Target, a cyclophilin-like domain-containing protein from Alicyclobacillus (possibly one domain of it): MPRTIELGEDALTIRLSGLTSIAAFKRKIVIPYKFIANVDTAAPNLQSLIRLGGTSIGDIQDGHFWHGEDWYFLSYEHPDKVISLTLNDYYIGDRLYKVIVVGVDSHQDMKAMIEAKLDHH

Starting design, a 71-residue minibinder: DDDEVERYLLRTGAKVYLYVEYYGYYQFFDGDEEIEKLVAGLSDEELRELARKAEEMVEEMDDDEFDAFFN

Computed backbone of the complex, before any changes:
Amino acid sequence: MPRTIELGEDALTIRLSGLTSIAAFKRKIVIPYKFIANVDTAAPNLQSLIRLGGTSIGDIQDGHFWHGEDWYFLSYEHPDKVISLTLNDYYIGDRLYKVIVVGVDSHQDMKAMIEAKLDHH
Amino acid sequence: DDDEVERYLLRTGAKVYLYVEYYGYYQFFDGDEEIEKLVAGLSDEELRELARKAEEMVEEMDDDEFDAFFN
């Protein structure tokens, strides 16, 4: 499993493994539920939101992206089999992350479980 | 496609391993011509072997060590 989501009492944890974590320069992202505004099961339209750096790397979605001062973390191969998290005031280091998208197995069940956590505060 | 994603991941892993072997540490150096030439000359089998070694290299790291190594 290159990507997993673990639901804790107060925070969601995303773990990346193997070459996926090496290519993304990131293995663990901890997101307290209070920073999650919305969860969805499909990636947003990225062409209007994301400026990619100089290298043409097909449609690889694995790493950190930006537009203006806003940051995005994308790690998936199938944009319709993801968990997409819209965030409020969530920082990794100095960077404000607006959306995090990760491909996971059983993404529809995971969405329901995350929503249950958000409803409980 | 899936094959292109795999090949990208294998090349990235191989580059990370070669940066460490060549320079003794990892620092993000996009566009390093020497490393790019080495990776471009590798067979698929060689890419898989070096990518596997990159995974072994980071497997012993905890999350803080991983973040410090790459960031």

The binder starts out over a short, largely nonpolar target helix running from Leu19 to Ala23, and over the adjoining Phe25, Lys26, Arg27 and Lys28. Its first helix also reaches target Ile57, Ile60 and Glu77. All structures and binding effects here are model predictions, not experimental findings.

The first mutant changes Glu55 to Gly in binder helix 3, where the glutamate rests on target Gly18 and Leu19 and hydrogen-bonds to the Leu19 backbone. The substitution is predicted to reduce affinity. Gly55 only grazes target Ile22, and the lost side-chain contacts, perhaps with a less stable helix, probably account for the drop. The starting design remains the incumbent.

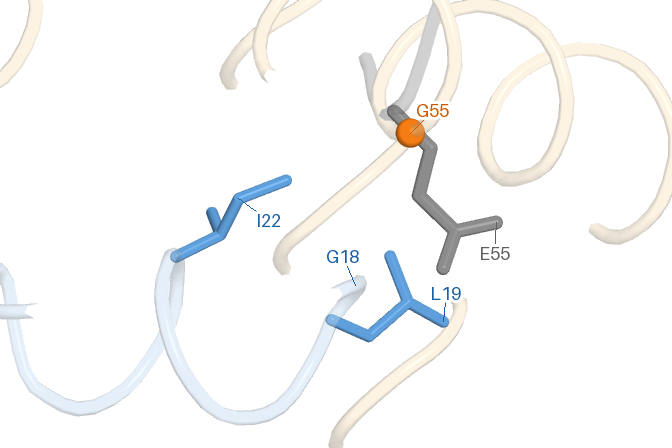
Glu55 to Gly near target Gly18, Leu19 and Ile22, with the old side chain gray, the new one orange and target residues blue. These views use one predicted model apiece and draw its polar contacts as dashes; the text counts only contacts that most of the models share.

Next come Val5 to Ile and Asp63 to Ser. Val5, in helix 1, touches target Ile60 and Glu77; Asp63, in helix 4, forms salt bridges with target Arg27 and Lys28. Carrying both, the binder is expected to attach far less firmly. No reliable pose emerges. Losing the acid beside two basic residues is a plausible cause, though this pair cannot establish it.

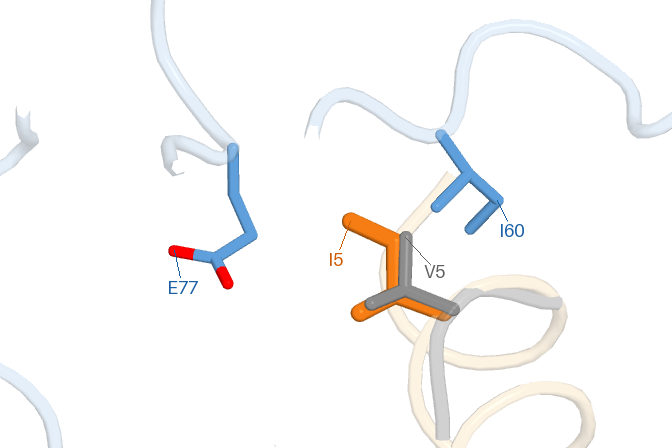
Val5 to Ile near target Ile60 and Glu77, with the mutant laid onto the earlier pose.

Val5 to Ile now goes in alone, at the same contact with target Ile60 and Glu77. In the model, this mutant performs on par with the incumbent and is not kept. Ile5 still touches target Ile60. The extra carbon seems tolerated, which points to Asp63 to Ser as the previous mutant's liability.

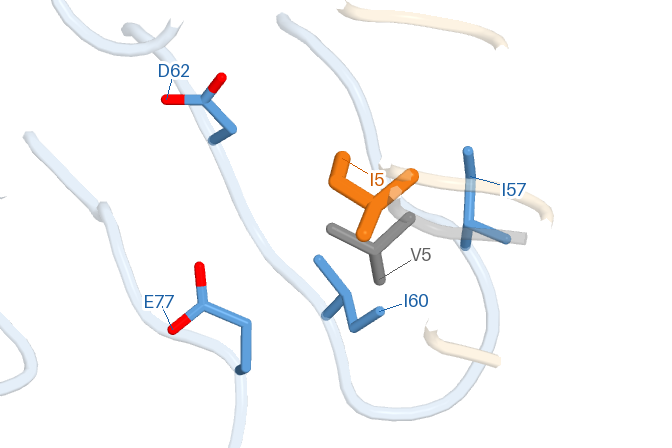
Val5 to Ile among target Ile57, Ile60, Asp62 and Glu77.

Thr12 to Ala alters a helix 1 residue lying against target Ala23. The computed verdict is beneficial, and this becomes the incumbent. Ala12 keeps that contact, while binder Tyr8 now touches and hydrogen-bonds to target Asp62. A smaller, helix-favoring side chain may let helix 1 settle more snugly.

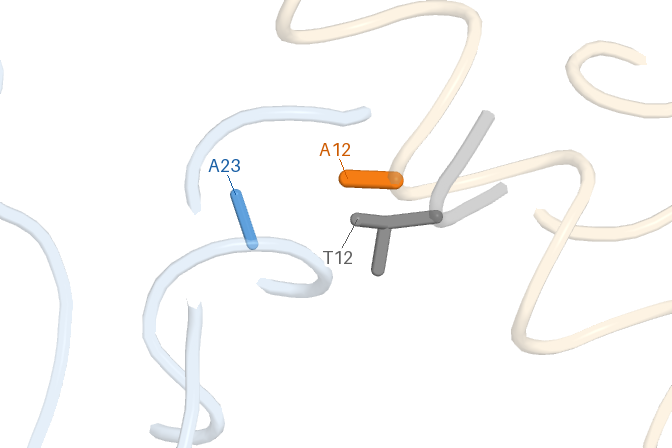
Thr12 to Ala beside target Ala23.

Phe29 to Trp is paired with Ala54 to Leu. Phe29, in a loop, has no persistent target contact, and Ala54, in helix 3, just brushes target Ile22. The pair is predicted to reduce affinity sharply. The model cannot place this binder with confidence. Both side chains grow, so crowding is possible at either position.

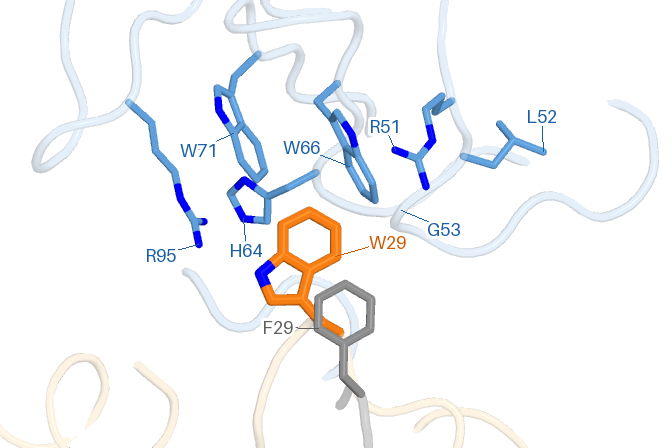
Phe29 to Trp with target Arg51, Leu52, Gly53, His64, Trp66, Trp71 and Arg95.

Phe29 to Tyr tests the same noncontacting loop residue alone. The binder is expected to hold on much less firmly. Again there is no dependable pose, and the contacts do not explain why. Phe29 may support the binder's own structure in a way that tolerates no added bulk.

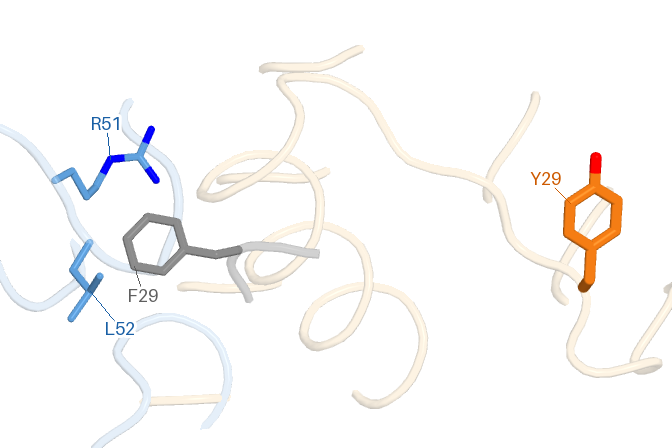
Phe29 to Tyr near target Arg51 and Leu52, with the mutant laid onto the earlier pose.

The next mutant combines Val5 to Ile, Tyr26 to Phe and Asp62 to Ser. In the incumbent, Val5 touches target Glu77, loop residue Tyr26 touches target Phe25, and the binder's Asp62, also in a loop, hydrogen-bonds through its backbone to target Arg27. The mutant performs better in the model, and all three substitutions carry forward. Ile5 reaches target Ile60 as well as Glu77, Ser62 keeps the backbone bond, and Phe26 has no lasting contact. Binder Asp30 now meets target Phe25, while Asp63 loses its packing against target Lys28. These shifts single out no cause.

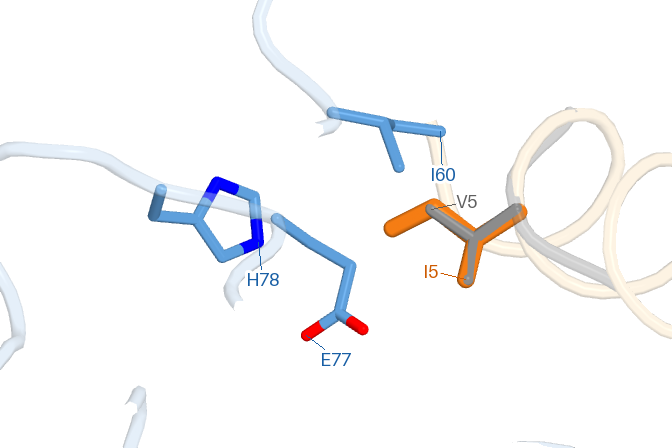
Val5 to Ile with target Ile60, Glu77 and His78.

Phe28 to Tyr comes with Lys37 to Ala. Loop residue Phe28 leans on target Phe25, whereas Lys37, in helix 2, makes no regular target contact. The prediction is favorable, making this the incumbent. Tyr28 retains target Phe25, adds Gly53, and hydrogen-bonds to Arg51 and the Gly54 backbone. Binder Asp30 trades target Phe25 for a salt bridge with Arg51, Phe26 picks up target Phe25, and Tyr8 exchanges target Ala23 for Ser56. Ala37 stays off the interface. The new hydroxyl is the likelier contributor, although it is not tested alone.

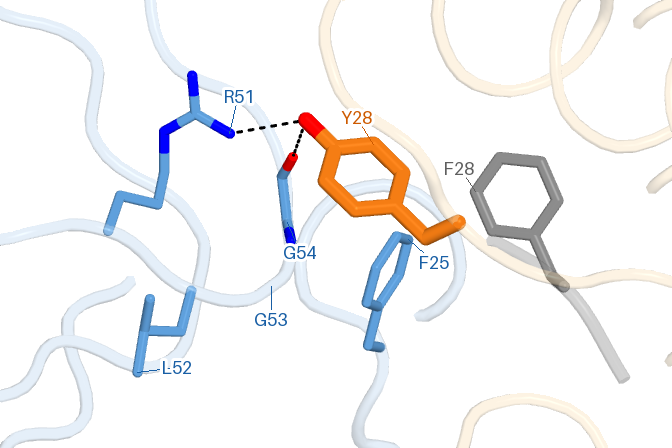
Phe28 to Tyr with target Phe25, Arg51, Leu52, Gly53 and Gly54, the old binder laid onto the new pose.

Val16 to Glu, Glu55 to Gln and Phe66 to Gly follow together. Val16, in helix 1, contacts target Ile22; Glu55 contacts target Gly18 and Leu19; and Phe66, in helix 4, lies across target Ser21, Lys26 and Arg27. Predicted affinity falls steeply, and no trustworthy pose is found. Placing a charge against a nonpolar residue and deleting an aromatic ring could each be costly.

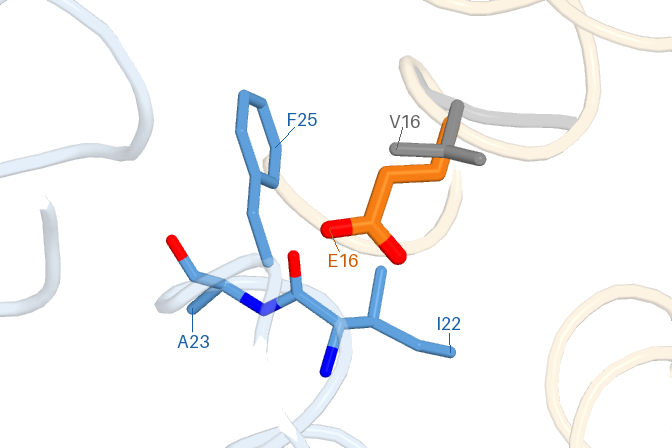
Val16 to Glu near target Ile22, Ala23 and Phe25, with the mutant laid onto the earlier pose.

Ser62 to Asp restores the original residue where the binder's backbone bonds to target Arg27. The binder is expected to attach about as firmly, so the incumbent stands. The bond persists, as suits a contact that does not use the side chain. Serine was therefore probably not behind the earlier gain.

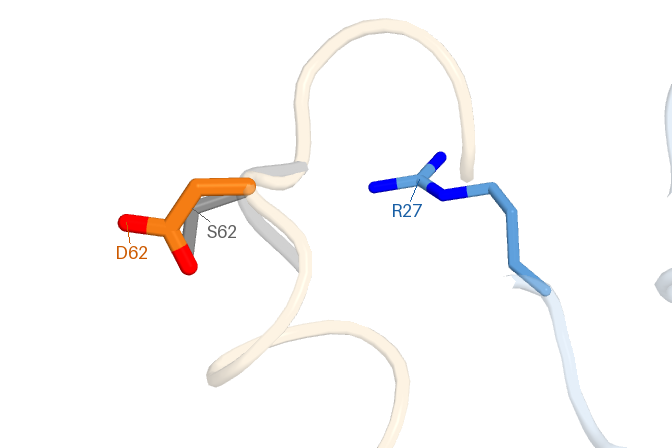
Ser62 to Asp beside target Arg27.

Another mutant carries Asp1 to Ser, Tyr8 to Ala and Ala51 to Gly. Asp1 has no stable target contact, and Ala51, in helix 3, touches target Leu19. Tyr8 lies against target Thr55, Ser56, Ile57, Ile60 and Asp62, hydrogen-bonding to Thr55 and Asp62. The mutant is modelled as worse than the incumbent. Ser1 remains free, Ala8 scarcely reaches target Ile57, and Gly51 scarcely reaches Leu19. Binder Tyr28 also loses target Gly53 and Gly54. Small gains elsewhere, including binder Leu10 on target Leu19, apparently cannot make up for the losses.

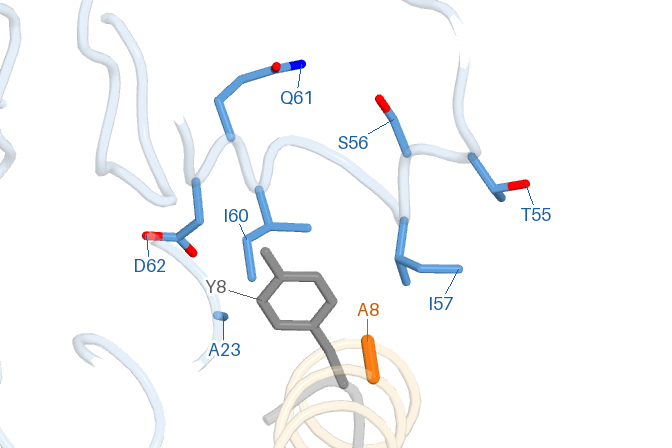
Tyr8 to Ala with target Ala23, Thr55, Ser56, Ile57, Ile60, Gln61 and Asp62.

Phe26 to Ser, Asp63 to Glu and Phe70 to Thr are tried as a set. Phe26 touches target Phe25, Asp63 pairs with target Arg27 and Lys28, and Phe70, in helix 4, covers target Ile22 and Phe25. The computed effect is detrimental. Ser26 loses contact, Glu63 pairs only with Arg27, and Thr70 keeps only Phe25. The binder's Tyr28 and Asp30 also give up bonds to target Gly54 and Arg51. Thinner aromatic cover and fewer salt bridges may share the blame.

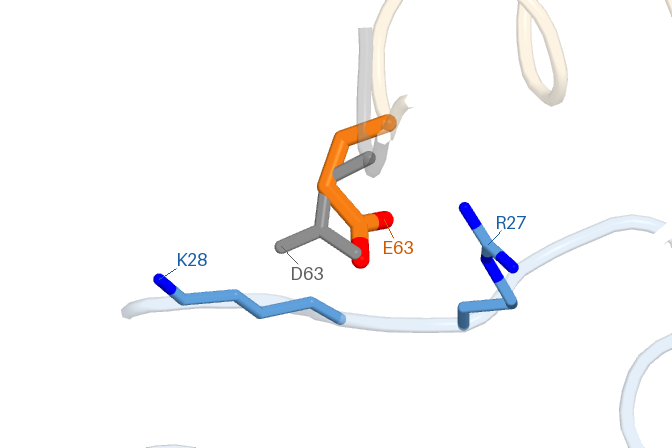
Asp63 to Glu with target Arg27 and Lys28.

Leu9 to Arg accompanies Tyr28 to Phe. Leu9, in helix 1, sits against target Leu19, and Tyr28 bonds to target Arg51 and Gly54 while touching Phe25 and Gly53. The pair is predicted to weaken binding greatly. Arg9 keeps Leu19 and forms salt bridges with target Asp62 and Glu77, but approaches the like-charged target Arg3. Phe28 touches only target Leu52, and binder Asp30 loses its salt bridge. Charge at a nonpolar contact and the missing hydroxyl could both matter.

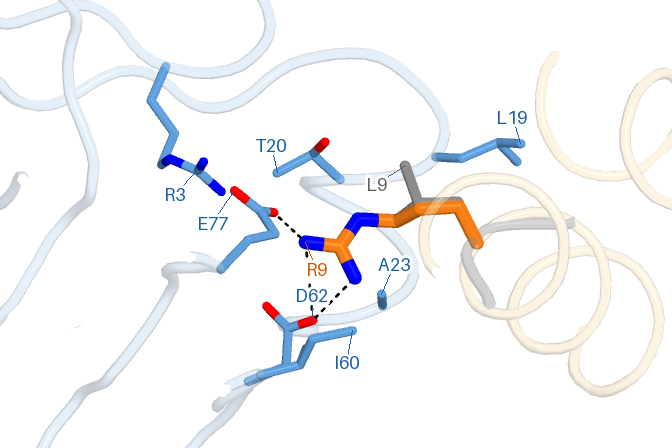
Leu9 to Arg with target Arg3, Leu19, Thr20, Ala23, Ile60, Asp62 and Glu77.

Tyr8 to Lys, Val58 to Ile and Ser62 to Leu make up the next mutant. Tyr8 spans the patch around target Thr55, Val58 in helix 3 touches target Ile22, and the backbones of Val58 and Ser62 bond to target Arg27. Attachment is expected to be far weaker. Both backbone bonds survive and Ile58 adds target Gly18, but Lys8 keeps only target Ile57 and Ile60, with no hydrogen bonds. Binder Asp30 again loses target Arg51. Losing the tyrosine is a reasonable suspect, though it is not isolated.

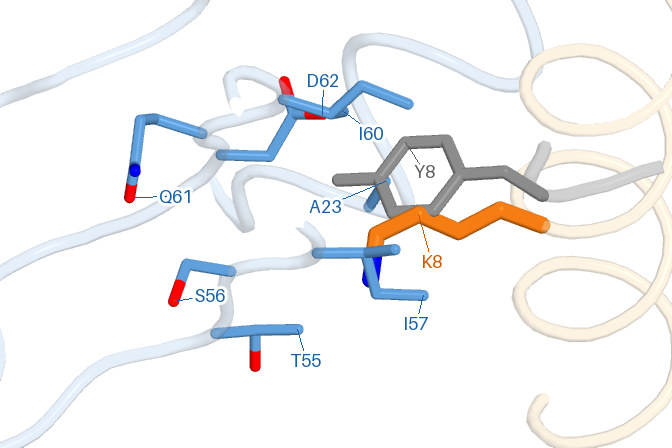
Tyr8 to Lys with target Ala23, Thr55, Ser56, Ile57, Ile60, Gln61 and Asp62.

Ala54 to Gln, Val58 to Ala and Phe66 to Tyr change two residues beside target Ile22 and the ring resting on target Ser21, Lys26 and Arg27. In the model, this mutant performs far worse than the incumbent. Its pose is uncertain, so any explanation is tentative: Ala58 may leave a gap, or Gln54 or Tyr66 may not fit.

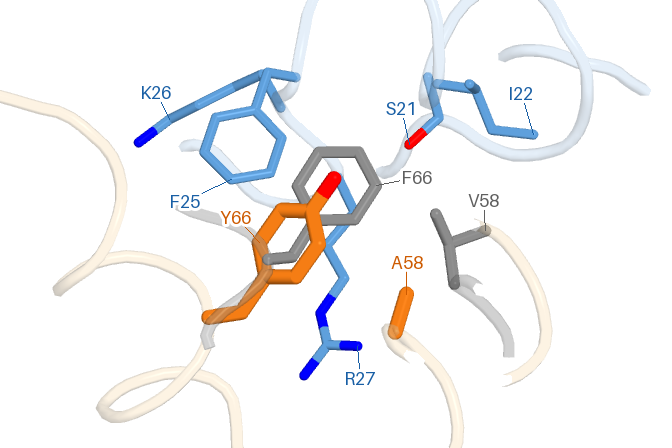
Phe66 to Tyr and Val58 to Ala with target Ser21, Ile22, Phe25, Lys26 and Arg27.

Leu9 to Gln is combined with Ser62 to Asp, changing the contact with target Leu19 and a residue whose backbone bonds to target Arg27. The predicted verdict is strongly detrimental. Gln9 keeps Leu19 and hydrogen-bonds to target Thr20, and the bond to Arg27 holds. However, binder Tyr8 loses a bond to target Thr55 and its contact with Ser56, and binder Asp67 loses a salt bridge with target Lys26. Since Ser62 to Asp alone is neutral, Gln9 is the probable cause. As with arginine, new polar contacts seem a poor exchange for leucine.

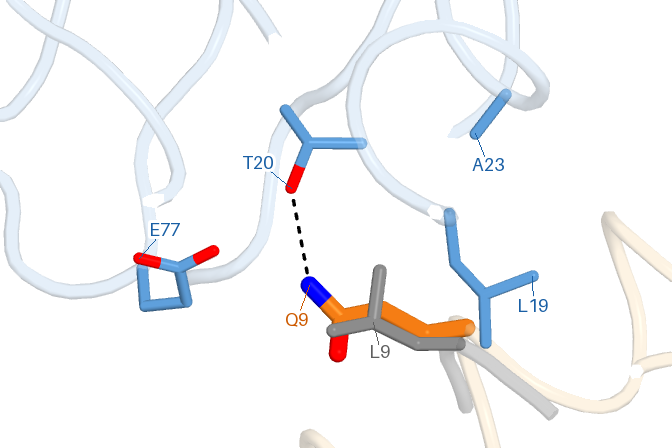
Leu9 to Gln with target Leu19, Thr20, Ala23 and Glu77.

The best design is the incumbent carrying Val5 to Ile, Thr12 to Ala, Tyr26 to Phe, Phe28 to Tyr, Lys37 to Ala and Asp62 to Ser. It is predicted to bind far better than the start, with a confidently modelled interface.

Final sequence: DDDEIERYLLRAGAKVYLYVEYYGYFQYFDGDEEIEALVAGLSDEELRELARKAEEMVEEMSDDEFDAFFN

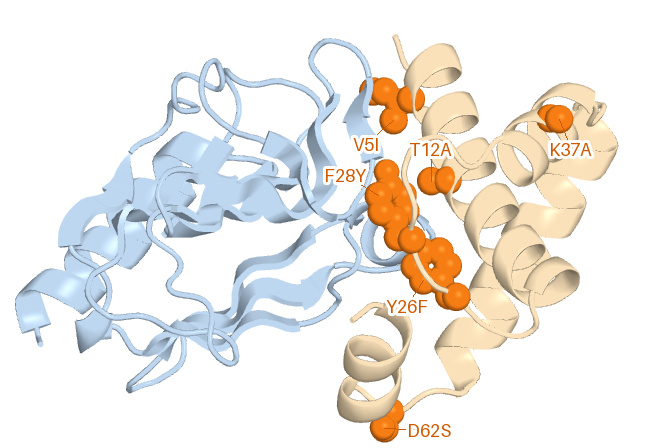
The final complex, with the target pale blue, the binder pale orange and side chains that differ from the start as orange spheres.

The predictions favor nonpolar cover over the target's short helix: binder Leu9 and Ala51 on Leu19, a small Ala12 on Ala23, and Val16, Val58 and Phe70 on Ile22. Binder Glu55 lies over target Gly18 and Leu19, and Phe66 over Ser21, Lys26 and Arg27. They also favor two tyrosines that both pack and hydrogen-bond, Tyr8 at target Thr55 and Asp62, and Tyr28 at target Arg51 and Gly54. Binder acids meet the target's basic residues: Asp63 at Arg27 and Lys28, Asp67 at Lys26, and Asp30 at Arg51. Binder position 5 accepts valine or isoleucine, and position 62 serine or aspartate.

The models disfavor polar residues at binder position 9, glycine at 55, serine at 63 and larger rings at 29. Mutants that strip the interface aromatics also fare poorly, though that evidence comes only from combined substitutions.